Side-chain recognition between a minibinder and the molybdopterin synthase catalytic subunit

The target was the molybdopterin synthase catalytic subunit from Desulfobacterales.

Target sequence: MDQNRLINQIKTSADYDRVGMILTHHGVVRATSRDGRPVSGVRLEVNRDRIDEIIDTEKQQPGIVEILVEITETTELAVGDDIMLIAVAGDFRENVLDCMARMIDAVKKRVTAKTEYYE

Starting binder sequence: GINVKVKAIIEILVKEKGELKVKTVEAELLPSGFISAEIKDEEGNVVPHVLQFLEVEPDDTDEEIKAKALKEAEELAEAMKKFLEKVLNQ

A model of the two together, with the target as the first chain:
Amino acid sequence: MDQNRLINQIKTSADYDRVGMILTHHGVVRATSRDGRPVSGVRLEVNRDRIDEIIDTEKQQPGIVEILVEITETTELAVGDDIMLIAVAGDFRENVLDCMARMIDAVKKRVTAKTEYYE
Amino acid sequence: GINVKVKAIIEILVKEKGELKVKTVEAELLPSGFISAEIKDEEGNVVPHVLQFLEVEPDDTDEEIKAKALKEAEELAEAMKKFLEKVLNQ
């Protein structure tokens, strides 16, 4: 996954003159879980039908210009493998940061289901 | 394009082994007019890239652009810290 490709796509869009900030989030399989347990791998299930719905909803929020999401096609992931890439472009920092926080939460709750395997 | 060279060190939060830790990254002003920072933790996880446009006036001097860029980098660091604290804890 290449964040620069998403950033370049935003820079070439018709609405780029409205963009004051671009923020990317690059999720990978971590070596440790949120509570510190050593991870050996992840099994990932993705509900791709919900991605476009979430994007359309969040693009209606104040100051949001574009939202791009990529989620891996791979189901069984090793530590260090790419999971997802999100890019948010908007007018002001506050709007972009709030949107990204909601995007990460929505993807975790409604799009992906992760099963972590531990050492 | 902007020809002034500006780099700043900003502090961000990362989560390592269940704890929030402060890390430093380098932000720079690009010729495009964006302040850019690439943020990685030791495990390669990330908010990998922040690009924030720096608003300048047509007659700003190089010194005025530098001062604005350093101020915006500081404000960006504070905003990113609050954002990462929210995202990494929830």
């Amino acid at each position: 996954m290449d964040q620069n490709r998403l950033i370049n796509q935003i820079k070439t869009s018709a609405d780029y003159d409205r963009v004051g900030m671009i923020l990317t989030h690059h999720g990978v399989v971590r070596a440790t879980s949120r509570d510190g347990r050593p991870v050996s791998g992840v099994r990932l299930e993705v509900n791709r039908d919900r991605i476009d719905e979430i994007i359309d909803t969040e693009k209606q929020q104040p100051g949001i210009v574009e939202i791009l999401v990529e989620i891996t096609e791979t189901t069984e992931l090793a530590v260090g493998d790419d999971i997802m890439l999100i890019a948010v472009a908007g007018d002001f920092r506050e709007n972009v940061l709030d949107c990204m926080a909601r995007m990460i939460d929505a993807v975790k709750k409604r799009v992906t289901a992760k099963t972590e395997y531990y050492e | 394009g902007i020809n002034v060279k500006v780099k700043a060190i900003i502090e961000i939060l990362v989560k390592e082994k269940g704890e929030l830790k402060v890390k430093t990254v380098e932000a720079e002003l690009l010729p495009s007019g964006f302040i850019s920072a690439e943020i990685k933790d030791e495990e390669g996880n990330v908010v990998p890239h922040v690009l924030q446009f720096l608003e300048v006036e047509p007659d700003d001097t190089d010194e005025e652009i530098k001062a604005k860029a350093l101020k915006e980098a500081e404000e960006l660091a504070e905003a990113m810290k609050k954002f990462l604290e929210k995202v990494l804890n929830q």

All structures and binding outcomes described here were predicted by computation, and none was measured.

The first variant changed F to N at position 83 of the binder, and it ranked far worse than the starting design, which remained the parent. F83 projected from the binder's helix into a nonpolar patch formed by target residues L23, L97, M100 and A101. With asparagine there, the complex could not be modelled with confidence. A small polar amide was probably a poor substitute for a broad ring on such a greasy surface.

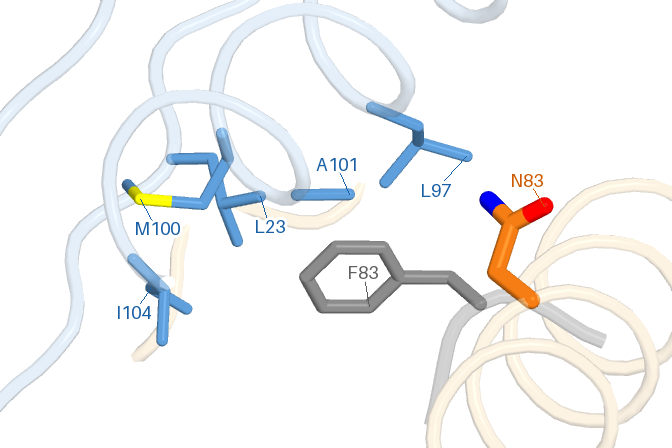
F to N at position 83, laid onto the parent's pose near target L23, L97, M100 and A101, with the old side chain gray, the new one orange and target residues blue. These views use one predicted model apiece and draw its polar contacts as dashes; some don't hold up in repeat predictions, and the text doesn't count them.

Changing L to K at position 76 also gave a far worse ranking. L76, in the same helix, had only grazed target M21 and R93, yet the lysine variant had no reliable docked arrangement. Lysine may have put a charge where nonpolar packing was needed, close to an arginine that was itself positive.

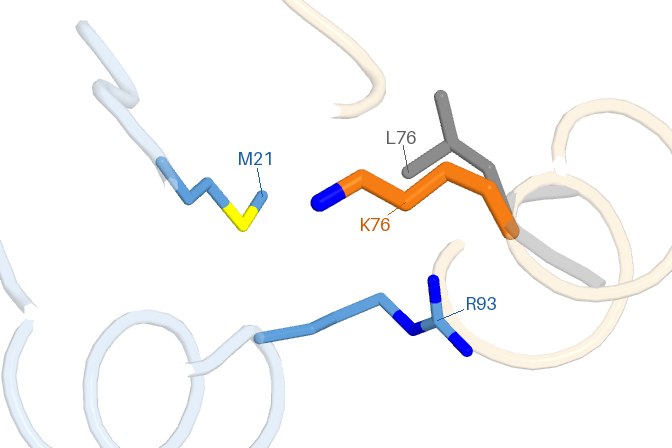
L to K at position 76, laid onto the parent's pose beside target M21 and R93.

A variant with F to T at position 83 ranked far worse than the parent. No dependable binding geometry replaced the ring's contacts with target L23, L97, M100 and A101. Threonine has a methyl group, but it is short, partly polar and less favorable in a helix. Together with the asparagine result, this suggested that the patch called for a large hydrophobic side chain.

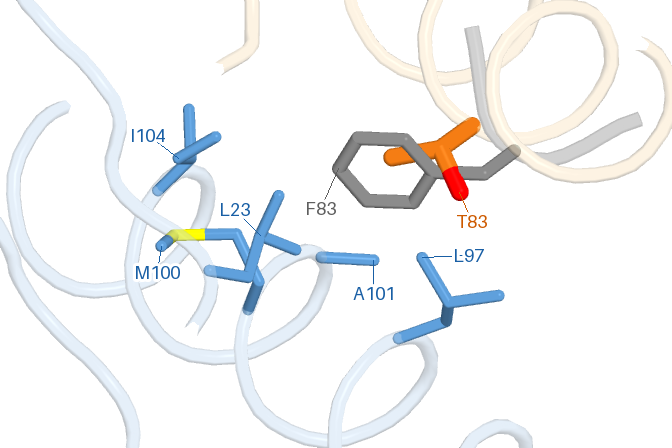
T in place of F at position 83, with target L23, L97, M100, A101 and I104.

The mutation of L to A at position 76 ranked far worse, and again left the placement of the binder uncertain. Alanine is uncharged and suits a helix, so charge could not be the whole story at this site. Leucine's faint contacts with target M21 and R93 hardly explained so large an effect, and it may instead have filled space that kept the binder's own helix in position.

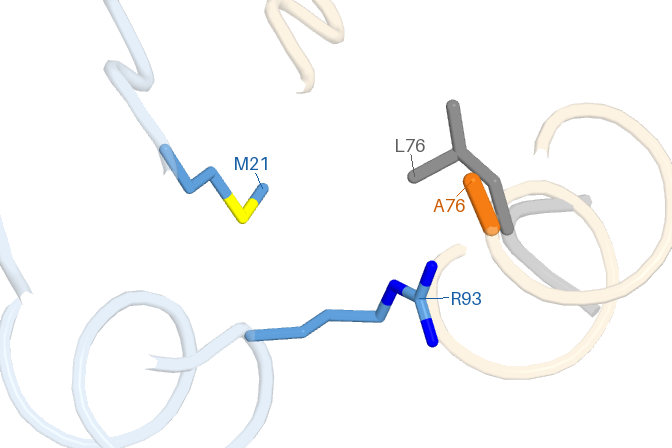
L to A at position 76, near target M21 and R93.

With L to W at position 76, the ranking was likewise far worse. The light contact with target M21 and R93 gave way to a complex with no trustworthy orientation. Tryptophan is hydrophobic but much larger and stiffer than leucine, which suggested that the space had an upper size limit as well as a lower one.

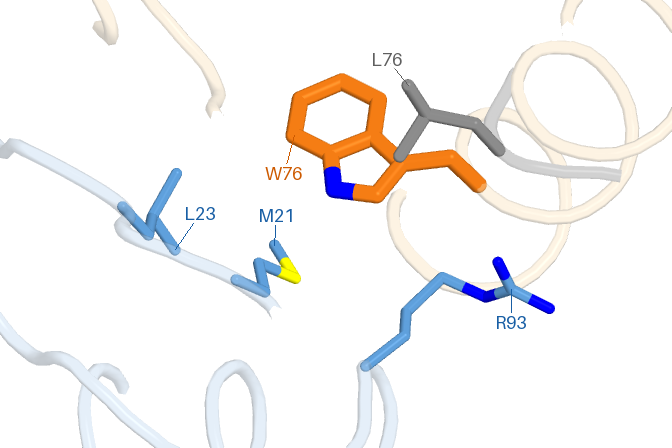
L to W at position 76, shown with target M21, L23 and R93.

Replacing K with Q at position 86 made the design rank worse. Both side chains only brushed target A101 from the binder's helix. Elsewhere, binder E38 lost its hydrogen bond to target Q3, and binder Q52 stopped packing against target R93. The local contacts did not explain the decline, although removing a positive charge may have mattered on a target helix that carried D98 and D105. The starting design was still the parent.

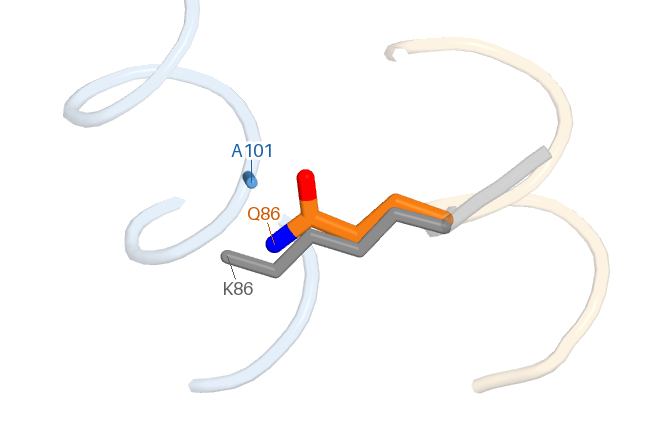
K to Q at position 86, next to target A101.

The variant with F to W at position 34 ranked far better. From a strand of the binder, F34 had packed against target Y16 alone. Tryptophan kept that contact, added a hydrogen bond to Y16 and extended over target V19 and G20. Its larger ring system, which carries an NH donor, appeared to suit a site offering both nonpolar surface and a polar partner.

The gain came even though binder K17 moved near the like charge of target R34. The E38 hydrogen bond and Q52 packing that had vanished in the previous variant vanished here too, so their loss alone did not dictate a poorer ranking. W34 was carried forward in the new parent.

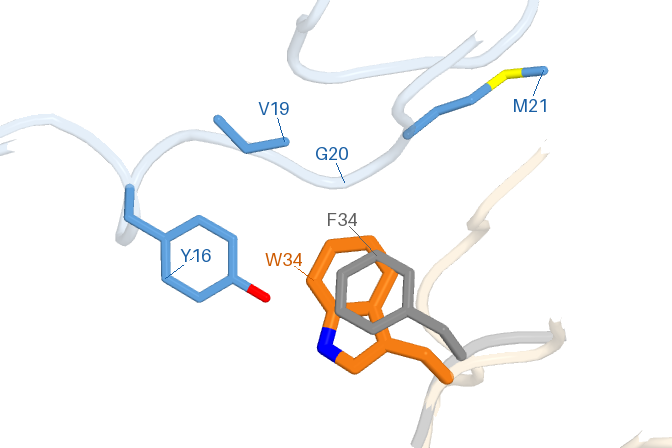
F to W at position 34, with target Y16, V19, G20 and M21.

Substituting K to Y at position 17 produced a design that ranked far worse than this parent. K17 lay in a binder loop, close to the positive charge of target R34. Tyrosine removed that apparent repulsion but made only glancing contact with target R30 and T32. These contacts did not account for the drop, and they showed that relieving a like-charge pair need not improve predicted binding.

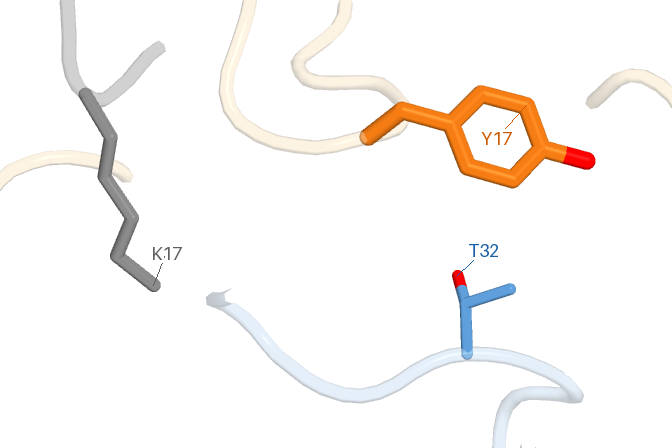
K to Y at position 17 near target T32, with the earlier binder laid onto the new pose.

A change of F to N at position 53 left the ranking about the same, and the parent was retained. This residue lay in the binder strand that paired with a strand of the target. Phenylalanine and asparagine both formed a backbone hydrogen bond with target G20 and rested against it. The position therefore seemed to contribute mainly through its main chain, which would explain why an exchange so costly at position 83 was tolerated here.

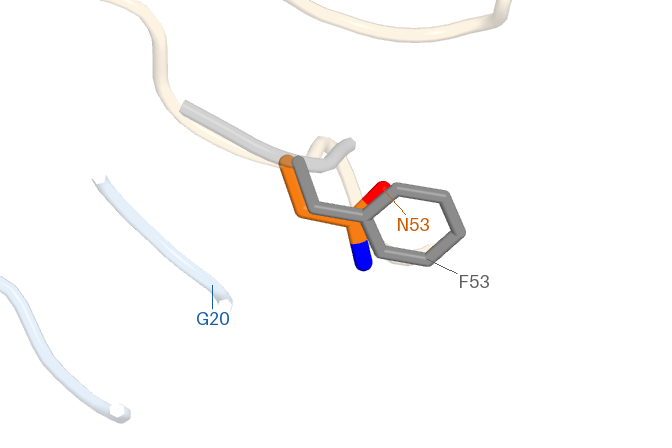
F to N at position 53, against target G20.

The mutation of Q to H at position 52 ranked far worse. Glutamine had reached from the pairing strand to hydrogen bond with target R93, whereas histidine packed on target M21 instead. Binder V50 lost its own contact with M21, and neither a new salt bridge from binder E75 to R93 nor the separation of binder K17 from target R34 made up the difference. The flexible amide probably met the arginine in a way that the rigid ring could not.

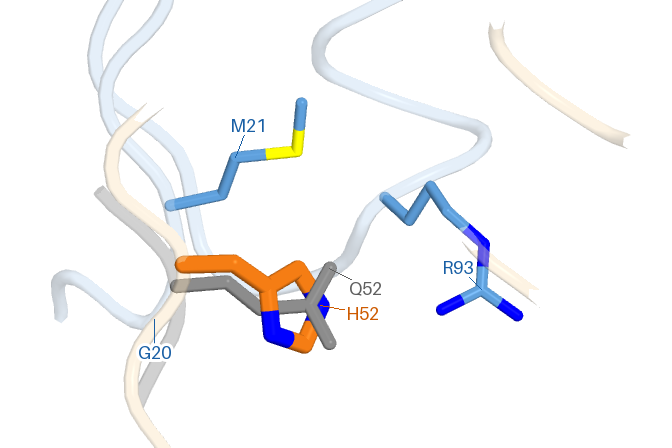
Q to H at position 52, among target G20, M21 and R93.

When V was changed to L at position 50, the variant ranked far worse. Both residues packed on target M21 and L23. The variant even gained interactions, with binder E43 forming a salt bridge to target R30 and a hydrogen bond to target T32, and binder Q52 settling against M21. The contacts thus offered no clear explanation. Valine's compact, beta-branched shape favors strands, and the longer leucine may have strained the fit between the chains.

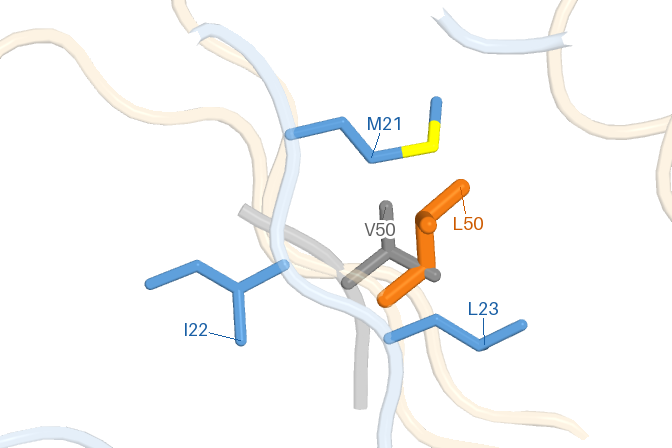
V to L at position 50, facing target M21, I22 and L23.

The variant carrying P to Y at position 48 ranked better. Proline, in the pairing strand, had made only marginal contact with target L23 and T24. Tyrosine packed against target L23, H25 and I104, spanning the target's strand and its neighboring helix. Salt bridges also appeared from binder E16 to target R34, and from binder D41 and E42 to target R30. Binder H49 gave up a hydrogen bond to target T24, and binder F83 no longer packed on L23.

The benefit could have come from the longer reach of the side chain, or from removing proline, which constrains a strand and lacks a backbone NH. This variant, with both W34 and Y48, became the parent.

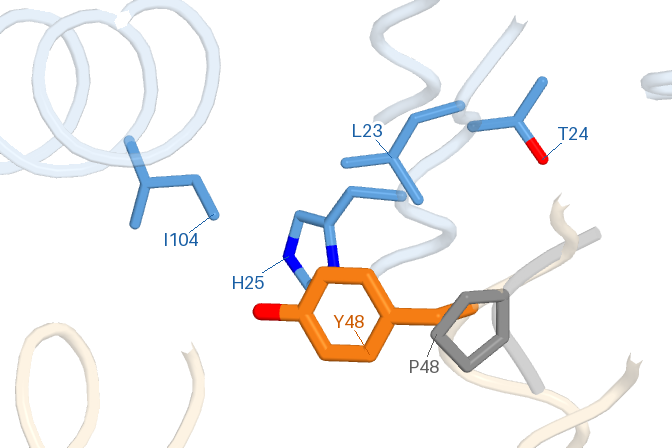
P to Y at position 48, with target L23, T24, H25 and I104.

Introducing A to E at position 79 made no real difference to the ranking. Alanine in the binder's helix had packed against target R93, and glutamate did the same without forming a salt bridge. An opposite charge placed near the arginine was evidently not enough for a predicted gain, and A79 stayed.

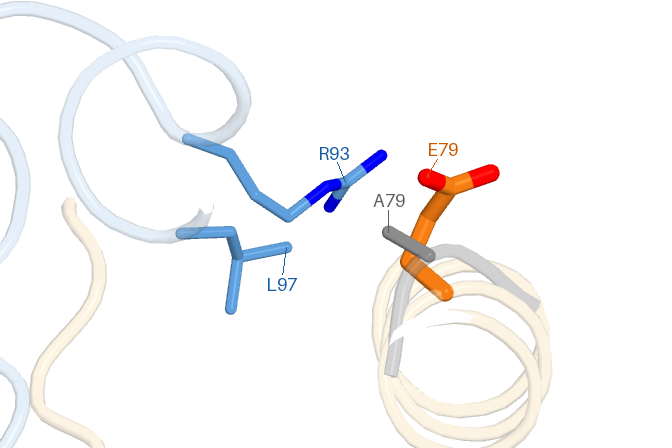
A to E at position 79, beside target R93 and L97.

The ranking was also essentially unchanged by E to M at position 42. The glutamate, in a binder loop, had formed a salt bridge with target R30, while methionine found no lasting partner. The parent's salt bridge between binder K86 and target D98 disappeared as well. Neither pair seemed essential, perhaps because exposed charges are well solvated by water and because binder D41 also served R30.

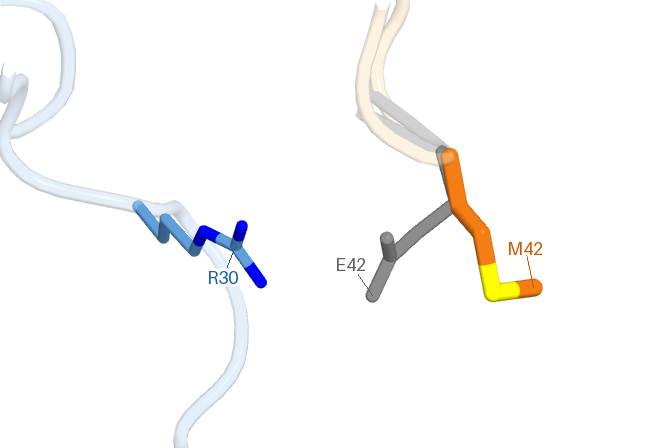
E to M at position 42, near target R30.

A variant with L to M at position 76 ranked about level with the parent. Methionine, like leucine, only skimmed target R93, and the bridge from binder K86 to target D98 was again absent. Although it was tested in a later parent than lysine, alanine and tryptophan, its tolerance fitted the idea that this position needed a medium-sized nonpolar side chain. L76 was kept.

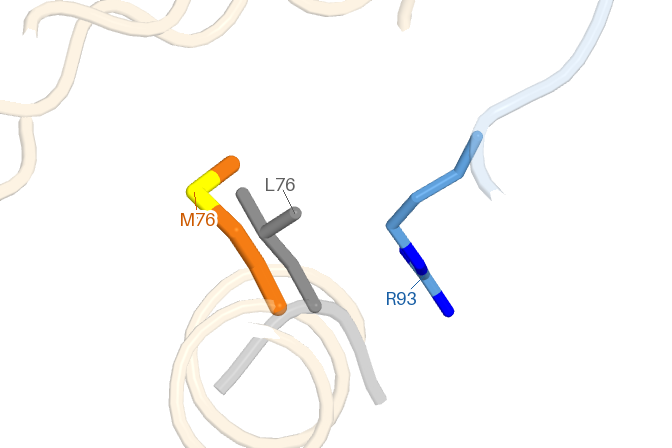
L to M at position 76, next to target R93.

Exchanging L for V at position 51 had little effect on the ranking. Leucine had packed on target I7 and I22. The shorter valine no longer reached I7, but it preserved both the packing and the backbone hydrogen bond with I22, while binder K86 once more parted from target D98. The strand pairing and the nearer hydrophobic contact appeared sufficient.

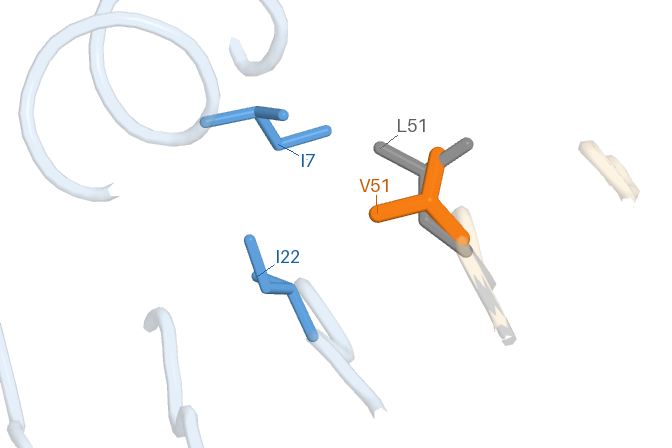
L to V at position 51, with target I7 and I22.

With N to L at position 45, the design ranked about the same. Either side chain packed from a binder loop onto target V28. The salt bridges from binder E16 to target R34 and from binder E42 to target R30 were lost, as was the packing of binder E43 on R30. Any advantage of a more hydrophobic partner for V28 was either small or offset by these shifts, and the parent stood.

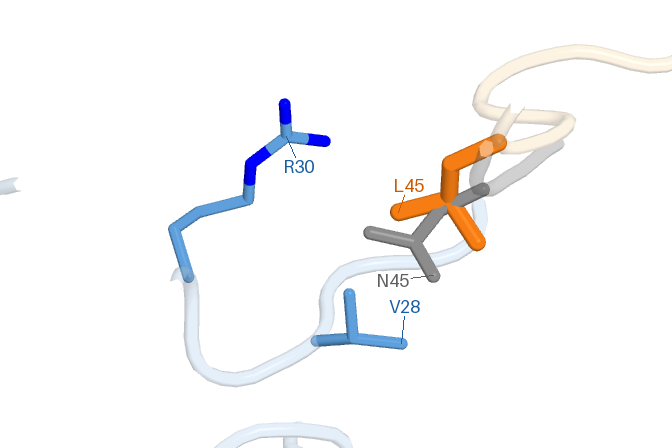
N to L at position 45, near target V28 and R30.

The mutation of Y to N at position 48 ranked on a par with the parent. Asparagine gave up tyrosine's contact with target I104 but still packed on L23, and it hydrogen bonded to H25 and the backbone of T24. Binder H49 regained its hydrogen bond to T24, whereas binder V47 lost one to H25. Binder E43 also stopped packing on target R30, and binder K21 drew near that arginine's like charge.

An aromatic ring was therefore not required at position 48. Tyrosine and asparagine both replaced proline and both engaged H25, and either feature could have underlain the earlier gain. Y48 was retained.

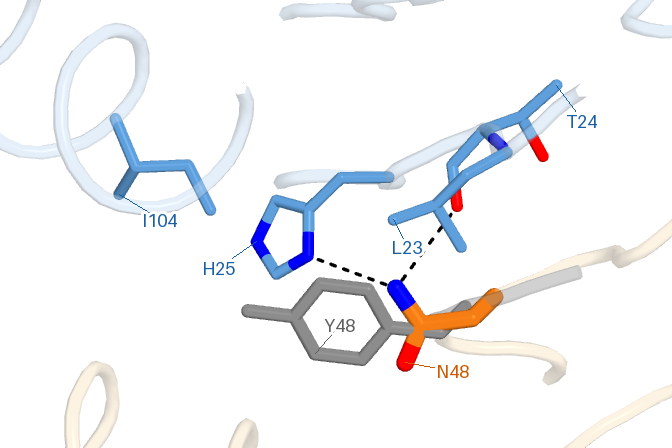
Y to N at position 48, with target L23, T24, H25 and I104.

The best design overall combined F to W at position 34 with P to Y at position 48. It ranked far better than the starting design, and its interface was predicted with confidence.

Final binder sequence: GINVKVKAIIEILVKEKGELKVKTVEAELLPSGWISAEIKDEEGNVVYHVLQFLEVEPDDTDEEIKAKALKEAEELAEAMKKFLEKVLNQ

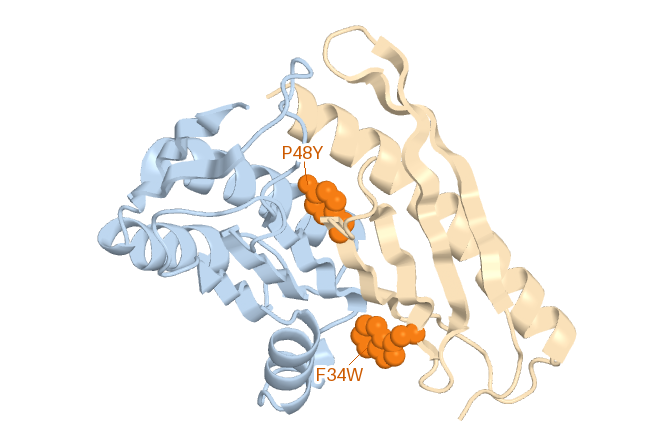
The whole final complex, with the target pale blue, the binder pale orange and the side chains that differ from the start shown as orange spheres.

Against this target, the predictions favored a binder strand whose backbone, at positions 47, 49, 51 and 53, paired with target H26, T24, I22 and G20. Along that strand they favored a compact valine at 50 against target M21, a glutamine at 52 directed toward target R93, and a residue at 48 able to reach target L23 and H25, whether by packing or by hydrogen bonding. Tryptophan at 34 gave the largest predicted gain, covering target Y16, V19 and G20. In the binder's helix, the preferred residues were a large hydrophobic one at 83 over target L97, M100 and A101, a medium-sized nonpolar one at 76, and lysine rather than glutamine at 86.

The predictions disfavored small polar residues at 83 and charged, tiny or oversized ones at 76, along with leucine at 50, histidine at 52, proline at 48 and tyrosine at 17. Positions 42, 45, 51, 53 and 79 tolerated the substitutions tried. Acidic binder residues complemented target R30 and R34, but individual salt bridges came and went with little effect, so the modelled interface appeared to depend more on strand pairing and well-fitted side chains than on added charge pairs.